Researcher: The target is the ribonuclease VapC from Sphingosinicellaceae: MILLDTGVAINLRDQHEPTRQRLRERSSDPRISIITQVELAAGLHRKDADERRAMRLAVLLRGVTVLPFTVAEAAVYARILAVAGFSRRKLLDRLIAATAVANEVPLATVNPDDFADVPDLEIEDWR

The starting minibinder is: VRRFIENLERLARFPEYRDIFEPWARAFRREGISPEDAERLSPIVKAIFPGNYNPRIRRILDSL

Backbone model:
Amino acid sequence: MILLDTGVAINLRDQHEPTRQRLRERSSDPRISIITQVELAAGLHRKDADERRAMRLAVLLRGVTVLPFTVAEAAVYARILAVAGFSRRKLLDRLIAATAVANEVPLATVNPDDFADVPDLEIEDWR
Amino acid sequence: VRRFIENLERLARFPEYRDIFEPWARAFRREGISPEDAERLSPIVKAIFPGNYNPRIRRILDSL
């Protein structure tokens, strides 16, 4: 199992072939956080969005399992806050990272430096 | 913002949630959060308690 960050999920939504191939080689059971799902849904309301983005999002969501944010994830986020402090810029990324840590799965990301200070996180660099 | 952090502290008074929300509240008091941060976090905090119907907890969640 592997959790995809929002950047990787965007690449998959947008049919980026190198990312699609890397996923096929890596796992048949891709996961995203509910946080990523909300971010992608918010993107449908941008001025530059088109109807194809909504259709591509629907296709992406059929191909992944969406993981909830529960007490377990909140406990991991509490530990991230204790070790690294609050960062407004990293708020959503750290909630996604908390999901990966709580589920004991690696996080696939195109921005590994954004997660370098998260304890116990296994990072897969998908740049 | 002040009310959001106070409500986290109220949640932390329950023994089963103290180790979760005490660090959240401490970090947010120390570093400061904006009203926008609180708006983004409120639904996430509410989502942590699906199907939990403790009137004292529910009252706190309704105040977020």
């Amino acid at each position: 199992m592997i959790l995809l960050d929002t950047g990787v999920a965007i690449n998959l939504r947008d049919q980026h072939e190198p990312t699609r191939q890397r996923l096929r080689e890596r796992s048949s059971d891709p996961r995203i956080s509910i946080i990523t799902q909300v971010e992608l849904a918010a993107g449908l309301h941008r001025k530059d969005a088109d109807e194809r983005r909504a259709m591509r999002l629907a296709v992406l969501l059929r191909g992944v399992t969406v993981l909830p944010f529960t007490v377990a994830e909140a406990a991991v986020y509490a530990r991230i806050l204790a070790v690294a402090g609050f960062s407004r810029r990293k708020l959503l990324d750290r909630l996604i990272a908390a999901t990966a840590v709580a589920n004991e799965v690696p996080l696939a990301t195109v921005n590994p430096d954004d997660f370098a200070d998260v304890p116990d996180l296994e990072i897969e660099d998908w740049r | 913002v002040r009310r959001f952090i106070e409500n986290l502290e109220r949640l932390a008074r329950f023994p089963e949630y103290r180790d979760i929300f005490e660090p959240w509240a401490r970090a947010f008091r120390r570093e400061g959060i904006s009203p926008e941060d609180a708006e983004r976090l409120s639904p996430i905090v509410k989502a942590i308690f699906p199907g939990n119907y403790n009137p004292r907890i529910r009252r706190i969640l309704d105040s977020l």

Modeller: All structures and binding effects here are computed predictions, and none should be taken as an experimental result.

Researcher: The first edit is glutamate 16 to arginine, in the binder's second helix. Glu16 has no steady contact with the target. Is this likely to harm binding?

Modeller: Yes, it is likely very harmful. Arg16 makes no steady contact either, but the binder shifts. Its Trp24 loses a hydrogen bond to the backbone of target Ala74, its Phe28 leaves target Leu81, and its Ile33 leaves target Phe86. The charge reversal may act indirectly.

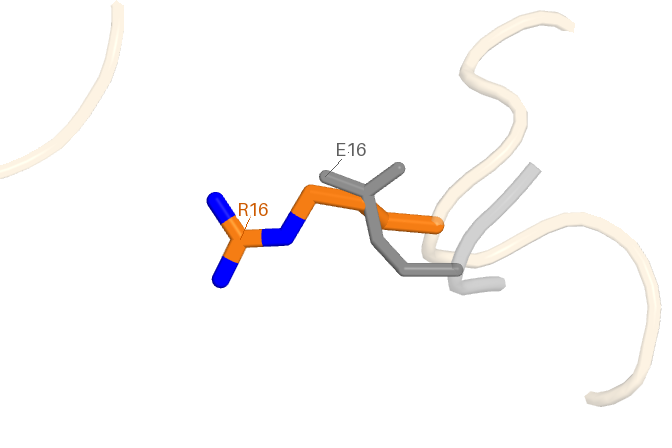
Glutamate 16 to arginine, with no target residue near enough to draw; close-ups show the old side chain in gray, the new in orange and target residues in blue. In every panel, a dashed line is a polar contact in that particular model; the text goes by what most predictions agree on, which may be fewer bonds.

Researcher: Binder Gly32, in a loop, only grazes target Phe86 and Arg88. If glycine 32 to valine were the only change, would binding stay the same?

Modeller: No, it is predicted to fall sharply, and the binder has no reliable placement. Glycine permits backbone angles that branched valine resists, and this turn may need them.

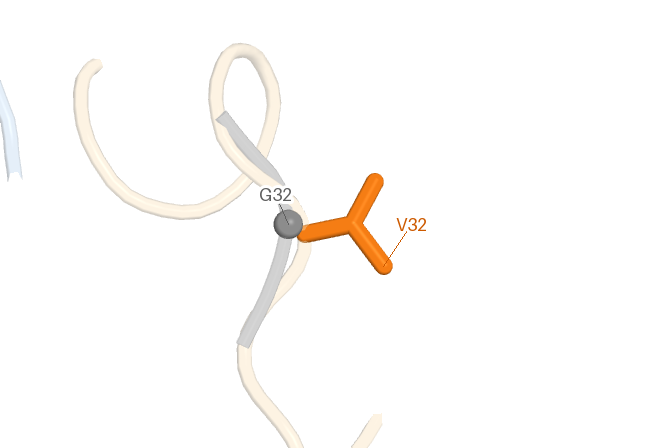
Glycine 32 to valine, overlaid on the earlier pose, with no target residue close enough to show.

Researcher: Is binding worse or better with phenylalanine 28 to isoleucine plus arginine 40 to proline? Phe28, in the second helix, rests on target Leu81 and Phe86. Arg40, in the third, lies against target Leu91 and Leu92.

Modeller: Much worse in the prediction, with no convincing complex. Isoleucine gives up a broad aromatic face and proline can disrupt a helix, so either could be responsible.

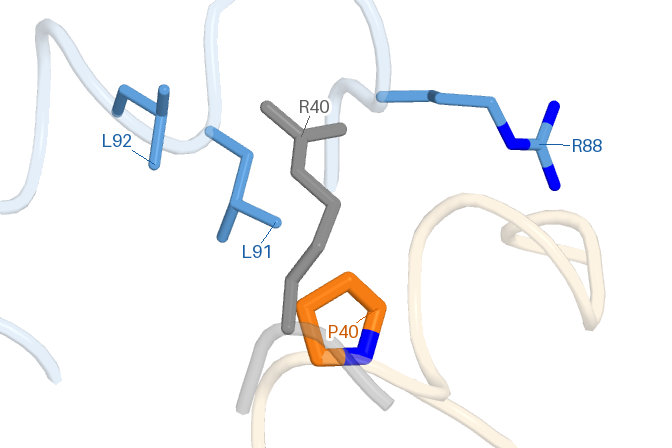
Arginine 40 to proline, overlaid on the earlier pose, with target Arg88, Leu91 and Leu92.

Researcher: Arg3 sits in a loop at the binder's N-terminus, with no lasting target contact. Is arginine 3 to serine likely to be harmful?

Modeller: No, it is likely beneficial, and this variant becomes the current lead. Ser3 has no lasting contact either, so the interface does not explain the gain.

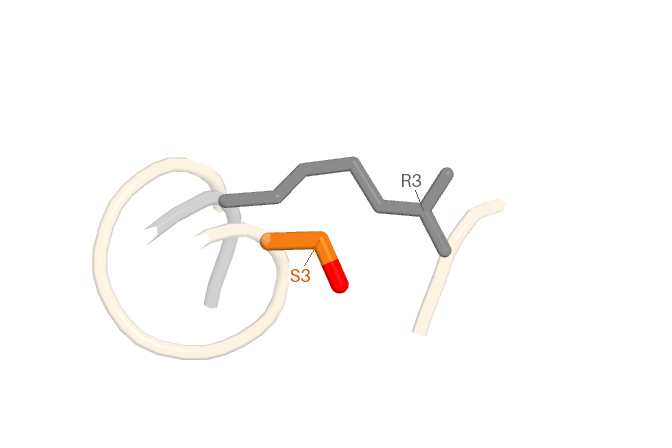
Arginine 3 to serine, with no target residue within drawing range.

Researcher: Take arginine 26 to glutamate in the second helix with serine 42 to alanine in the third. Neither original residue steadily touches the target. Would binding match the current lead's?

Modeller: No, it is expected to decrease. Neither replacement gains a steady contact, and this variant alone cannot tell us which edit is costly.

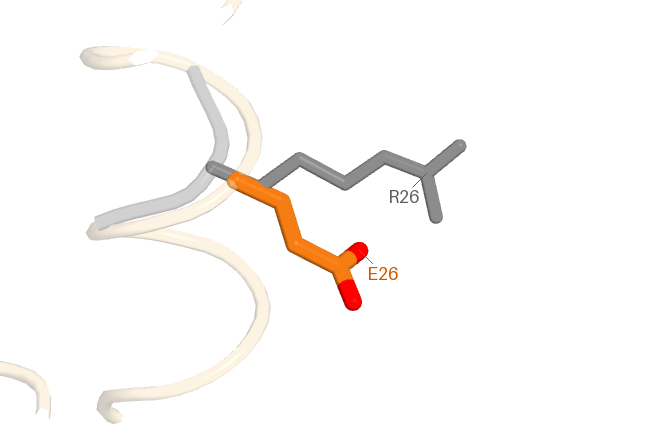
Arginine 26 to glutamate, with no target residue nearby.

Researcher: Ala47, in the binder's third helix, just brushes target Phe69. Is binding worse or better with alanine 47 to valine?

Modeller: Far worse, by prediction, and no dependable pose emerges. There may be little room for a larger side chain here, and valine also suits a helix less well than alanine.

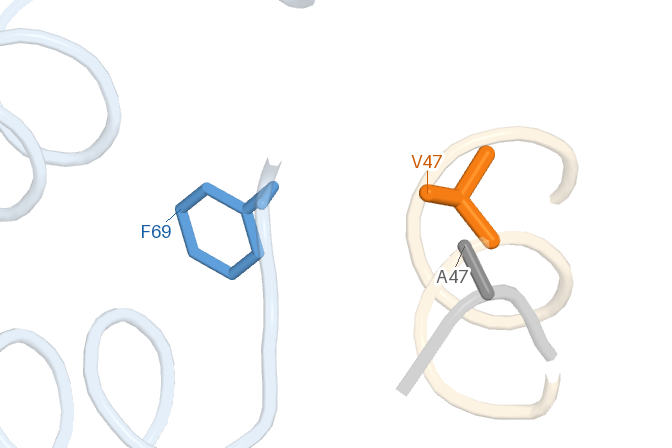
Alanine 47 to valine beside target Phe69.

Researcher: What about arginine 26 to glutamate with asparagine 54 to aspartate, in a loop? Both original residues lack steady target contacts. Is the pair likely to hurt?

Modeller: Yes, probably a great deal. The new residues also lack such contacts. Both make the binder more negative, but the interface offers no direct explanation.

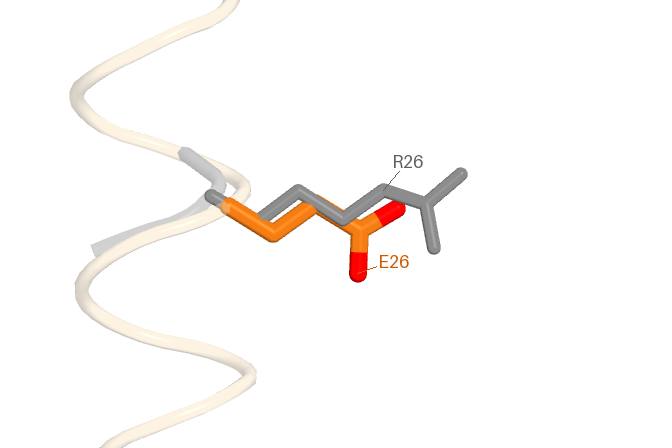
Arginine 26 to glutamate, with no target residue close enough to appear.

Researcher: Pro23, in the binder's second helix, sits against target Ala78. With proline 23 to arginine as the sole difference, would binding hold steady?

Modeller: No, a steep drop is predicted, with no trustworthy docking. A compact, nonpolar ring probably fits this helical surface better than a long, charged chain.

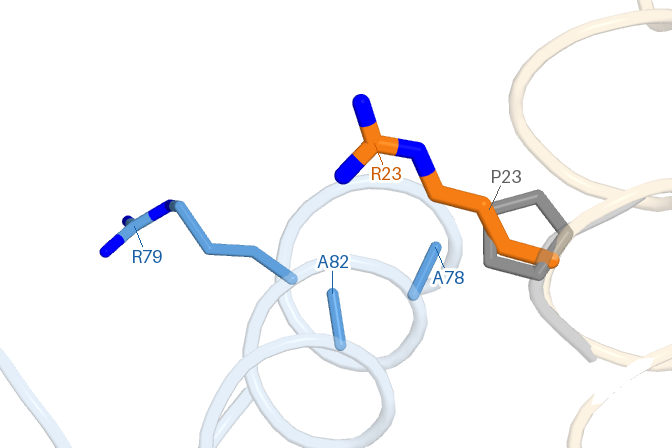
Proline 23 to arginine near target Ala78, Arg79 and Ala82.

Researcher: In the current lead, Arg40 touches target Leu92, while the loop residue Ile48 covers target Phe69, Thr70, Val71 and Ala74. Is binding worse or better with arginine 40 to leucine and isoleucine 48 to threonine?

Modeller: It is modelled as much worse. Leu40 still meets target Leu92, and Thr48 keeps its neighbours except target Ala74, which binder Phe21 now touches. Binder Asp37 loses its packing and salt bridge with target Arg88. That loss and the thinner hydrophobic cover may both matter, but the edits cannot be separated.

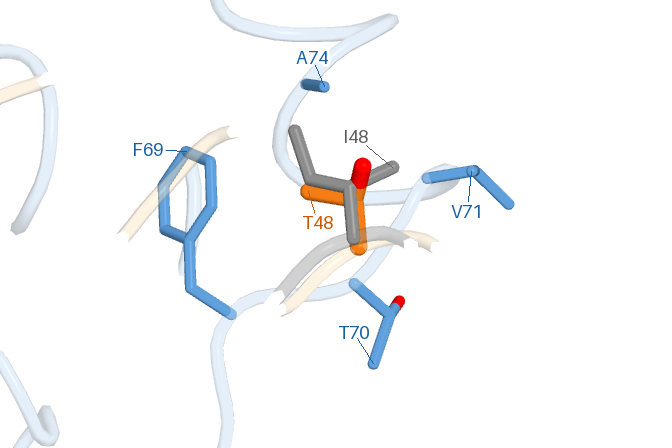
Isoleucine 48 to threonine with target Phe69, Thr70, Val71 and Ala74.

Researcher: Are alanine 47 to lysine and isoleucine 48 to glutamine likely to be harmful together? Ala47 skims target Phe69, and Ile48 lies on that same patch through to Ala74.

Modeller: Yes, likely severely so, and the binder's position becomes uncertain. Both edits bring polar groups to a mostly hydrophobic surface, where shedding their water would be costly.

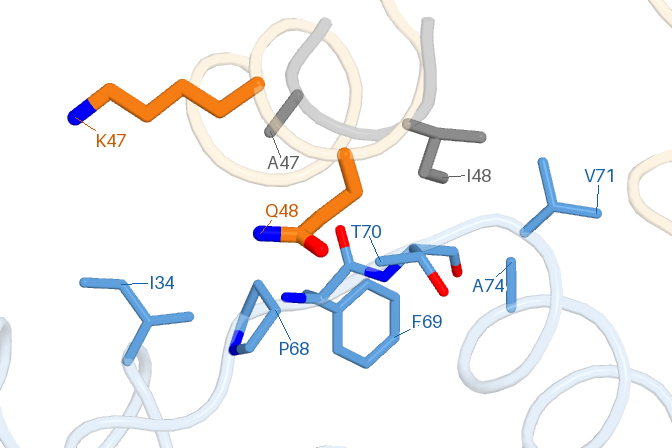
Alanine 47 to lysine and isoleucine 48 to glutamine, overlaid on the earlier pose, with target Ile34, Pro68, Phe69, Thr70, Val71 and Ala74.

Researcher: Ile20, in the second helix, leans on target Ala74 and Ala75, and the binder's loop residue Ser34 lightly touches target Arg88. Would binding be unchanged by isoleucine 20 to glutamine with serine 34 to aspartate?

Modeller: No, it is computed to weaken greatly, with no credible pose. Target alanines offer glutamine no side-chain hydrogen bonds, a plausible cause, though Asp34 may contribute.

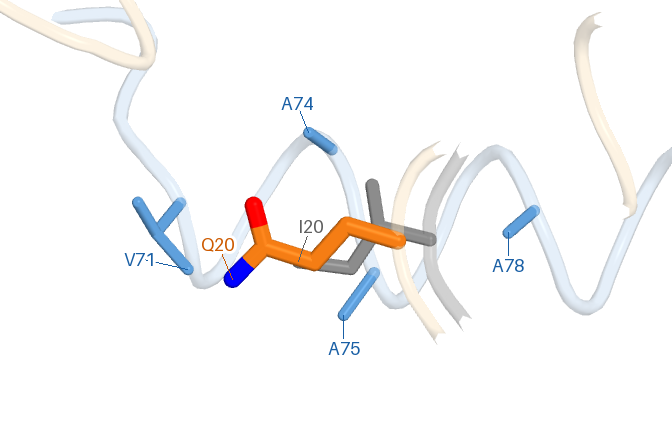
Isoleucine 20 to glutamine, overlaid on the earlier pose, with target Val71, Ala74, Ala75 and Ala78.

Researcher: Is binding worse or better with arginine 26 to glutamate by itself? Arg26 has no stable target partner.

Modeller: Much worse, according to the prediction. Glu26 finds no partner either, so contacts leave the cause open. This edit could account for both earlier losses involving it, and the milder loss alongside Ala42 hints that the alanine helps.

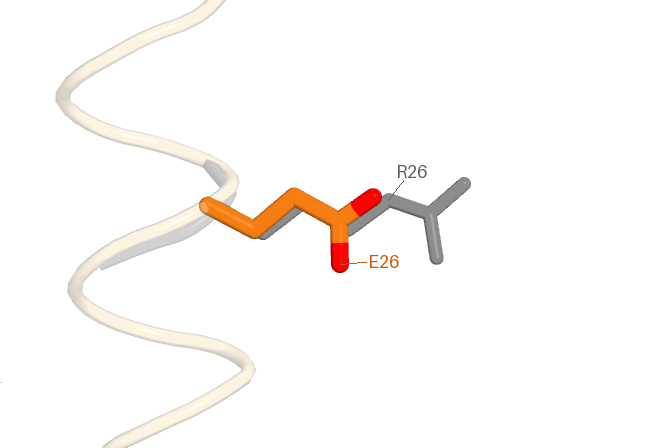
Arginine 26 to glutamate, with no target residue in range.

Researcher: Ala27, in the binder's second helix, contacts target Leu81. Is alanine 27 to valine likely to damage binding?

Modeller: Yes, heavy damage is likely. The pose moves, Val27 meets target Phe86 instead, and binder Ile48 comes off target Ala74. Extra bulk may prevent the helix from sitting closely.

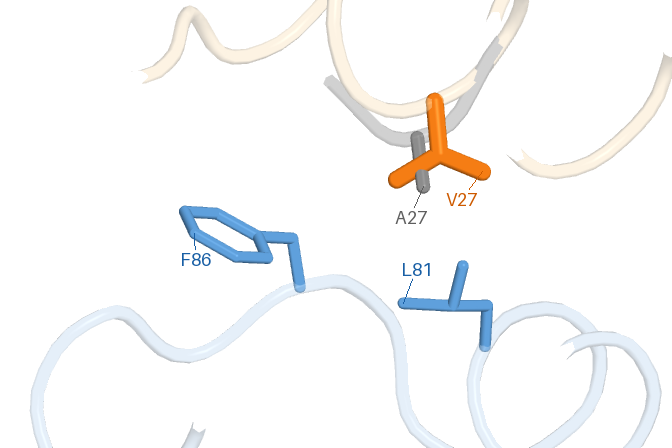
Alanine 27 to valine with target Leu81 and Phe86.

Researcher: Return to Pro23 and its contact with target Ala78. If proline 23 to aspartate were the only change, would binding be the same?

Modeller: No, a large decrease is predicted. Asp23 holds no steady contact and the binder shifts. Its Ile20 leaves target Ala75, and its Trp24 loses both packing and hydrogen bonding with target Ala74. Since arginine also fares badly, the position seems to prefer proline's shape or nonpolar character to either charge.

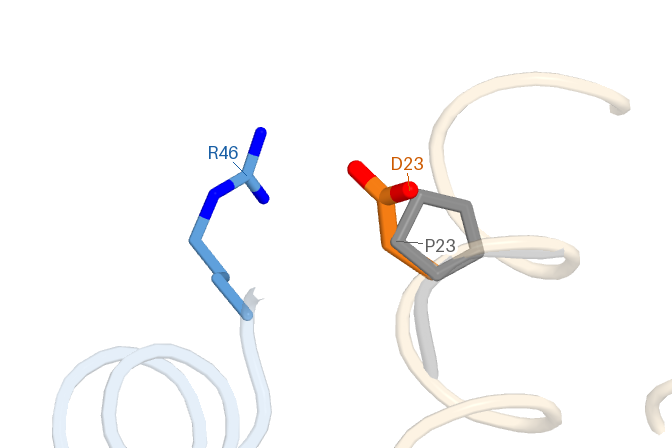
Proline 23 to aspartate, with the old binder overlaid on the new pose and target Arg46 drawn.

Researcher: Ile44, in the binder's third helix, nestles against target Ile35 and Phe69. Is binding worse or better with isoleucine 44 to alanine?

Modeller: It is expected to be far worse, with no well-defined complex. A methyl group probably cannot fill the hydrophobic space that isoleucine occupies.

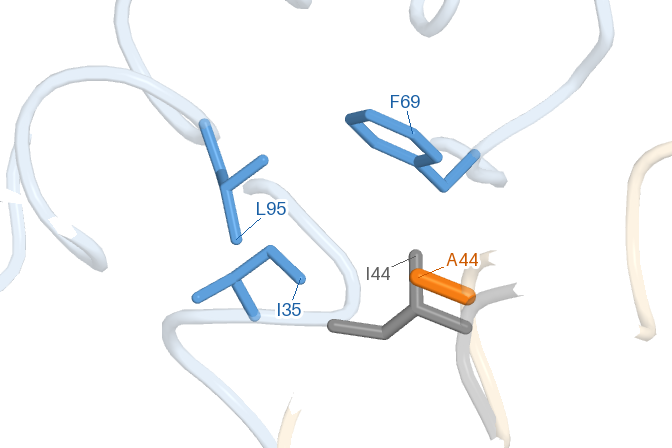
Isoleucine 44 to alanine, overlaid on the earlier pose, with target Ile35, Phe69 and Leu95.

Researcher: Is arginine 40 to glutamate with serine 42 to alanine likely to be harmful? Arg40 lies against target Leu92, and Ser42 has no steady target contact.

Modeller: No, the pair is likely beneficial and joins Ser3 in the current lead. Glu40 forms a salt bridge with target Arg88, while Ala42 has no steady contact. The binder also resettles: its Ile20 trades target Ala75 for Tyr77, its Pro23 trades target Ala78 for Leu81, and its Trp24 hydrogen-bonds to target Tyr77 instead of the Ala74 backbone. Opposite charges now meet at target Arg88, and alanine may steady the helix, but neither edit can claim the gain alone.

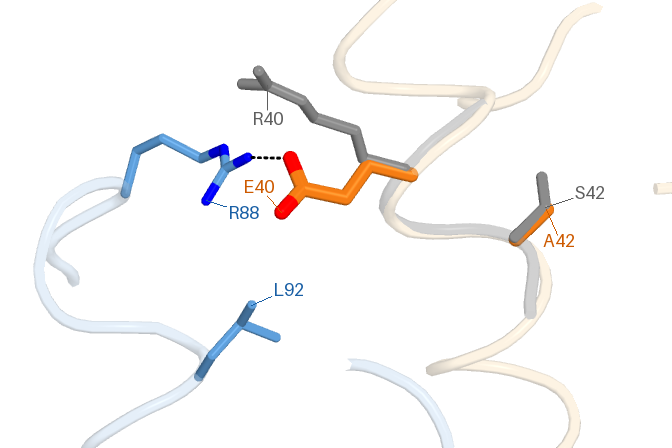
Arginine 40 to glutamate and serine 42 to alanine, with the old binder overlaid on the new pose, near target Arg88 and Leu92.

Researcher: In this lead, the loop residue Phe49 lies over target Thr70, Val71 and Ala74 and makes a backbone-to-backbone hydrogen bond with target Phe69. Would binding stay level with phenylalanine 49 to methionine?

Modeller: No, it is predicted to drop a long way. Met49 keeps no steady contact, and binder Ile20, Pro23 and Trp24 revert to their earlier partners. Methionine is hydrophobic too, so the flat, rigid ring may be what holds the loop in place.

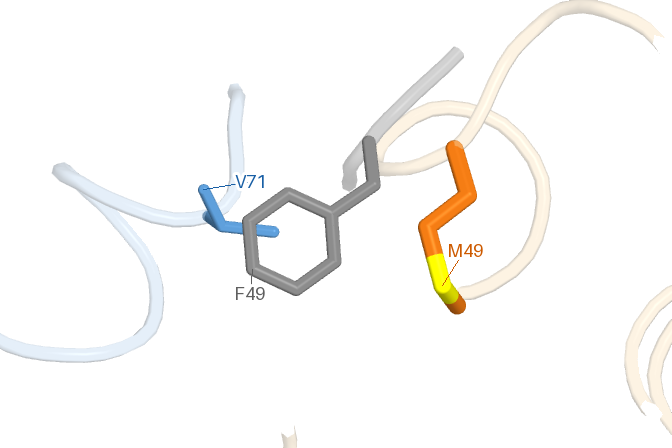
Phenylalanine 49 to methionine, with the old binder overlaid on the new pose, beside target Val71.

Researcher: Ile20 now touches target Ala74 and Tyr77, and Ala27 touches target Phe86. Is binding worse or better with isoleucine 20 to glutamate and alanine 27 to methionine?

Modeller: Much worse in the model, which finds no reliable arrangement. A charge on a hydrophobic patch and bulk at a close approach both echo earlier losses, and either might suffice.

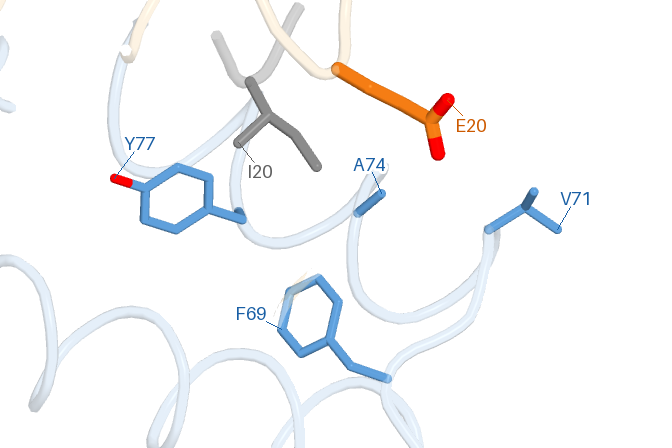
Isoleucine 20 to glutamate, overlaid on the earlier pose, with target Phe69, Val71, Ala74 and Tyr77.

Researcher: Is phenylalanine 49 to proline likely to hurt, given Phe49's backbone bond to target Phe69 and its packing on Thr70, Val71 and Ala74?

Modeller: Yes, likely badly. Pro49 touches only target Thr70, and the pose shifts. Binder Ile20 and Pro23 slip back to target Ala75 and Ala78, while binder Trp24 loses its bond to target Tyr77 and meets Phe69. Proline has no backbone NH to donate, but methionine has one and also loses the hydrogen bond, so the missing aromatic ring is the likelier shared cause.

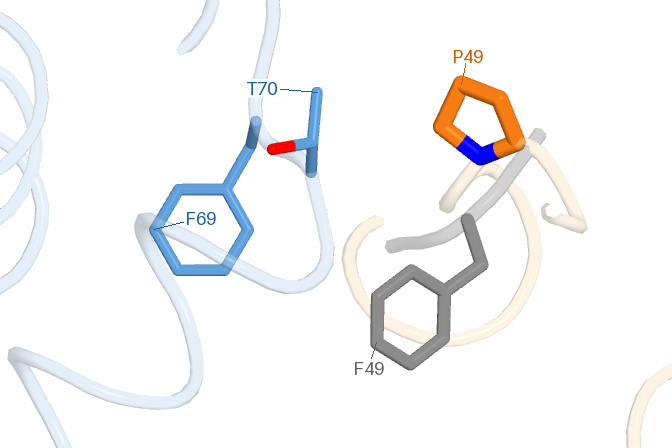
Phenylalanine 49 to proline, with the old binder overlaid on the new pose, near target Phe69 and Thr70.

Researcher: Which design is best overall?

Modeller: The one carrying arginine 3 to serine, arginine 40 to glutamate and serine 42 to alanine. It is predicted to bind far better than the start, with a confidently modelled interface. Its sequence is: VRSFIENLERLARFPEYRDIFEPWARAFRREGISPEDAEELAPIVKAIFPGNYNPRIRRILDSL

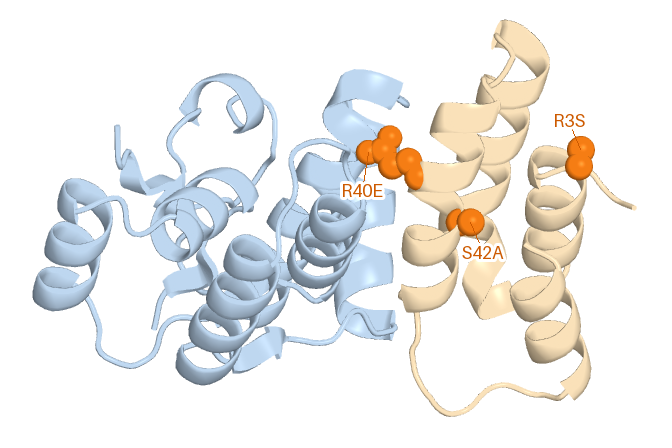
The final complex, with the target in pale blue, the binder in pale orange and side chains that differ from the start as orange spheres.

Researcher: What does this target want from a binder?

Modeller: The predictions favor a close hydrophobic fit with acidic residues beside target Arg88. On the binder's second helix, that means nonpolar Ile20 against target Ala74 and Tyr77, compact Pro23 on target Leu81, and small Ala27 on target Phe86. Binder Trp24 hydrogen-bonds to target Tyr77 and spans target Phe86, Leu91 and Leu95, while binder Phe28 meets target Phe86 and Arg88. Trp24 is never edited, so its importance is inferred from contacts.

On the third helix, Asp37 and Glu40 form salt bridges with target Arg88, and Leu41 rests on target Arg88 and Leu91. Binder Ile44 supplies hydrophobic bulk against target Ile35, Val38 and Leu92, flanked by binder Pro43 on target Val38 and small Ala47 on target Ile34. In the following loop, hydrophobic Ile48 and aromatic Phe49 cover the target around Phe69.

The predictions disfavor charge at binder position 23, larger residues at 27 or 47, shrinking Ile44 and losing the ring at 49. Polar residues at 20 and 48 also look unfavorable, though they appear only in paired edits. Even with little or no target contact, the models favor keeping binder Gly32 and avoiding charge reversals at Glu16 and Arg26.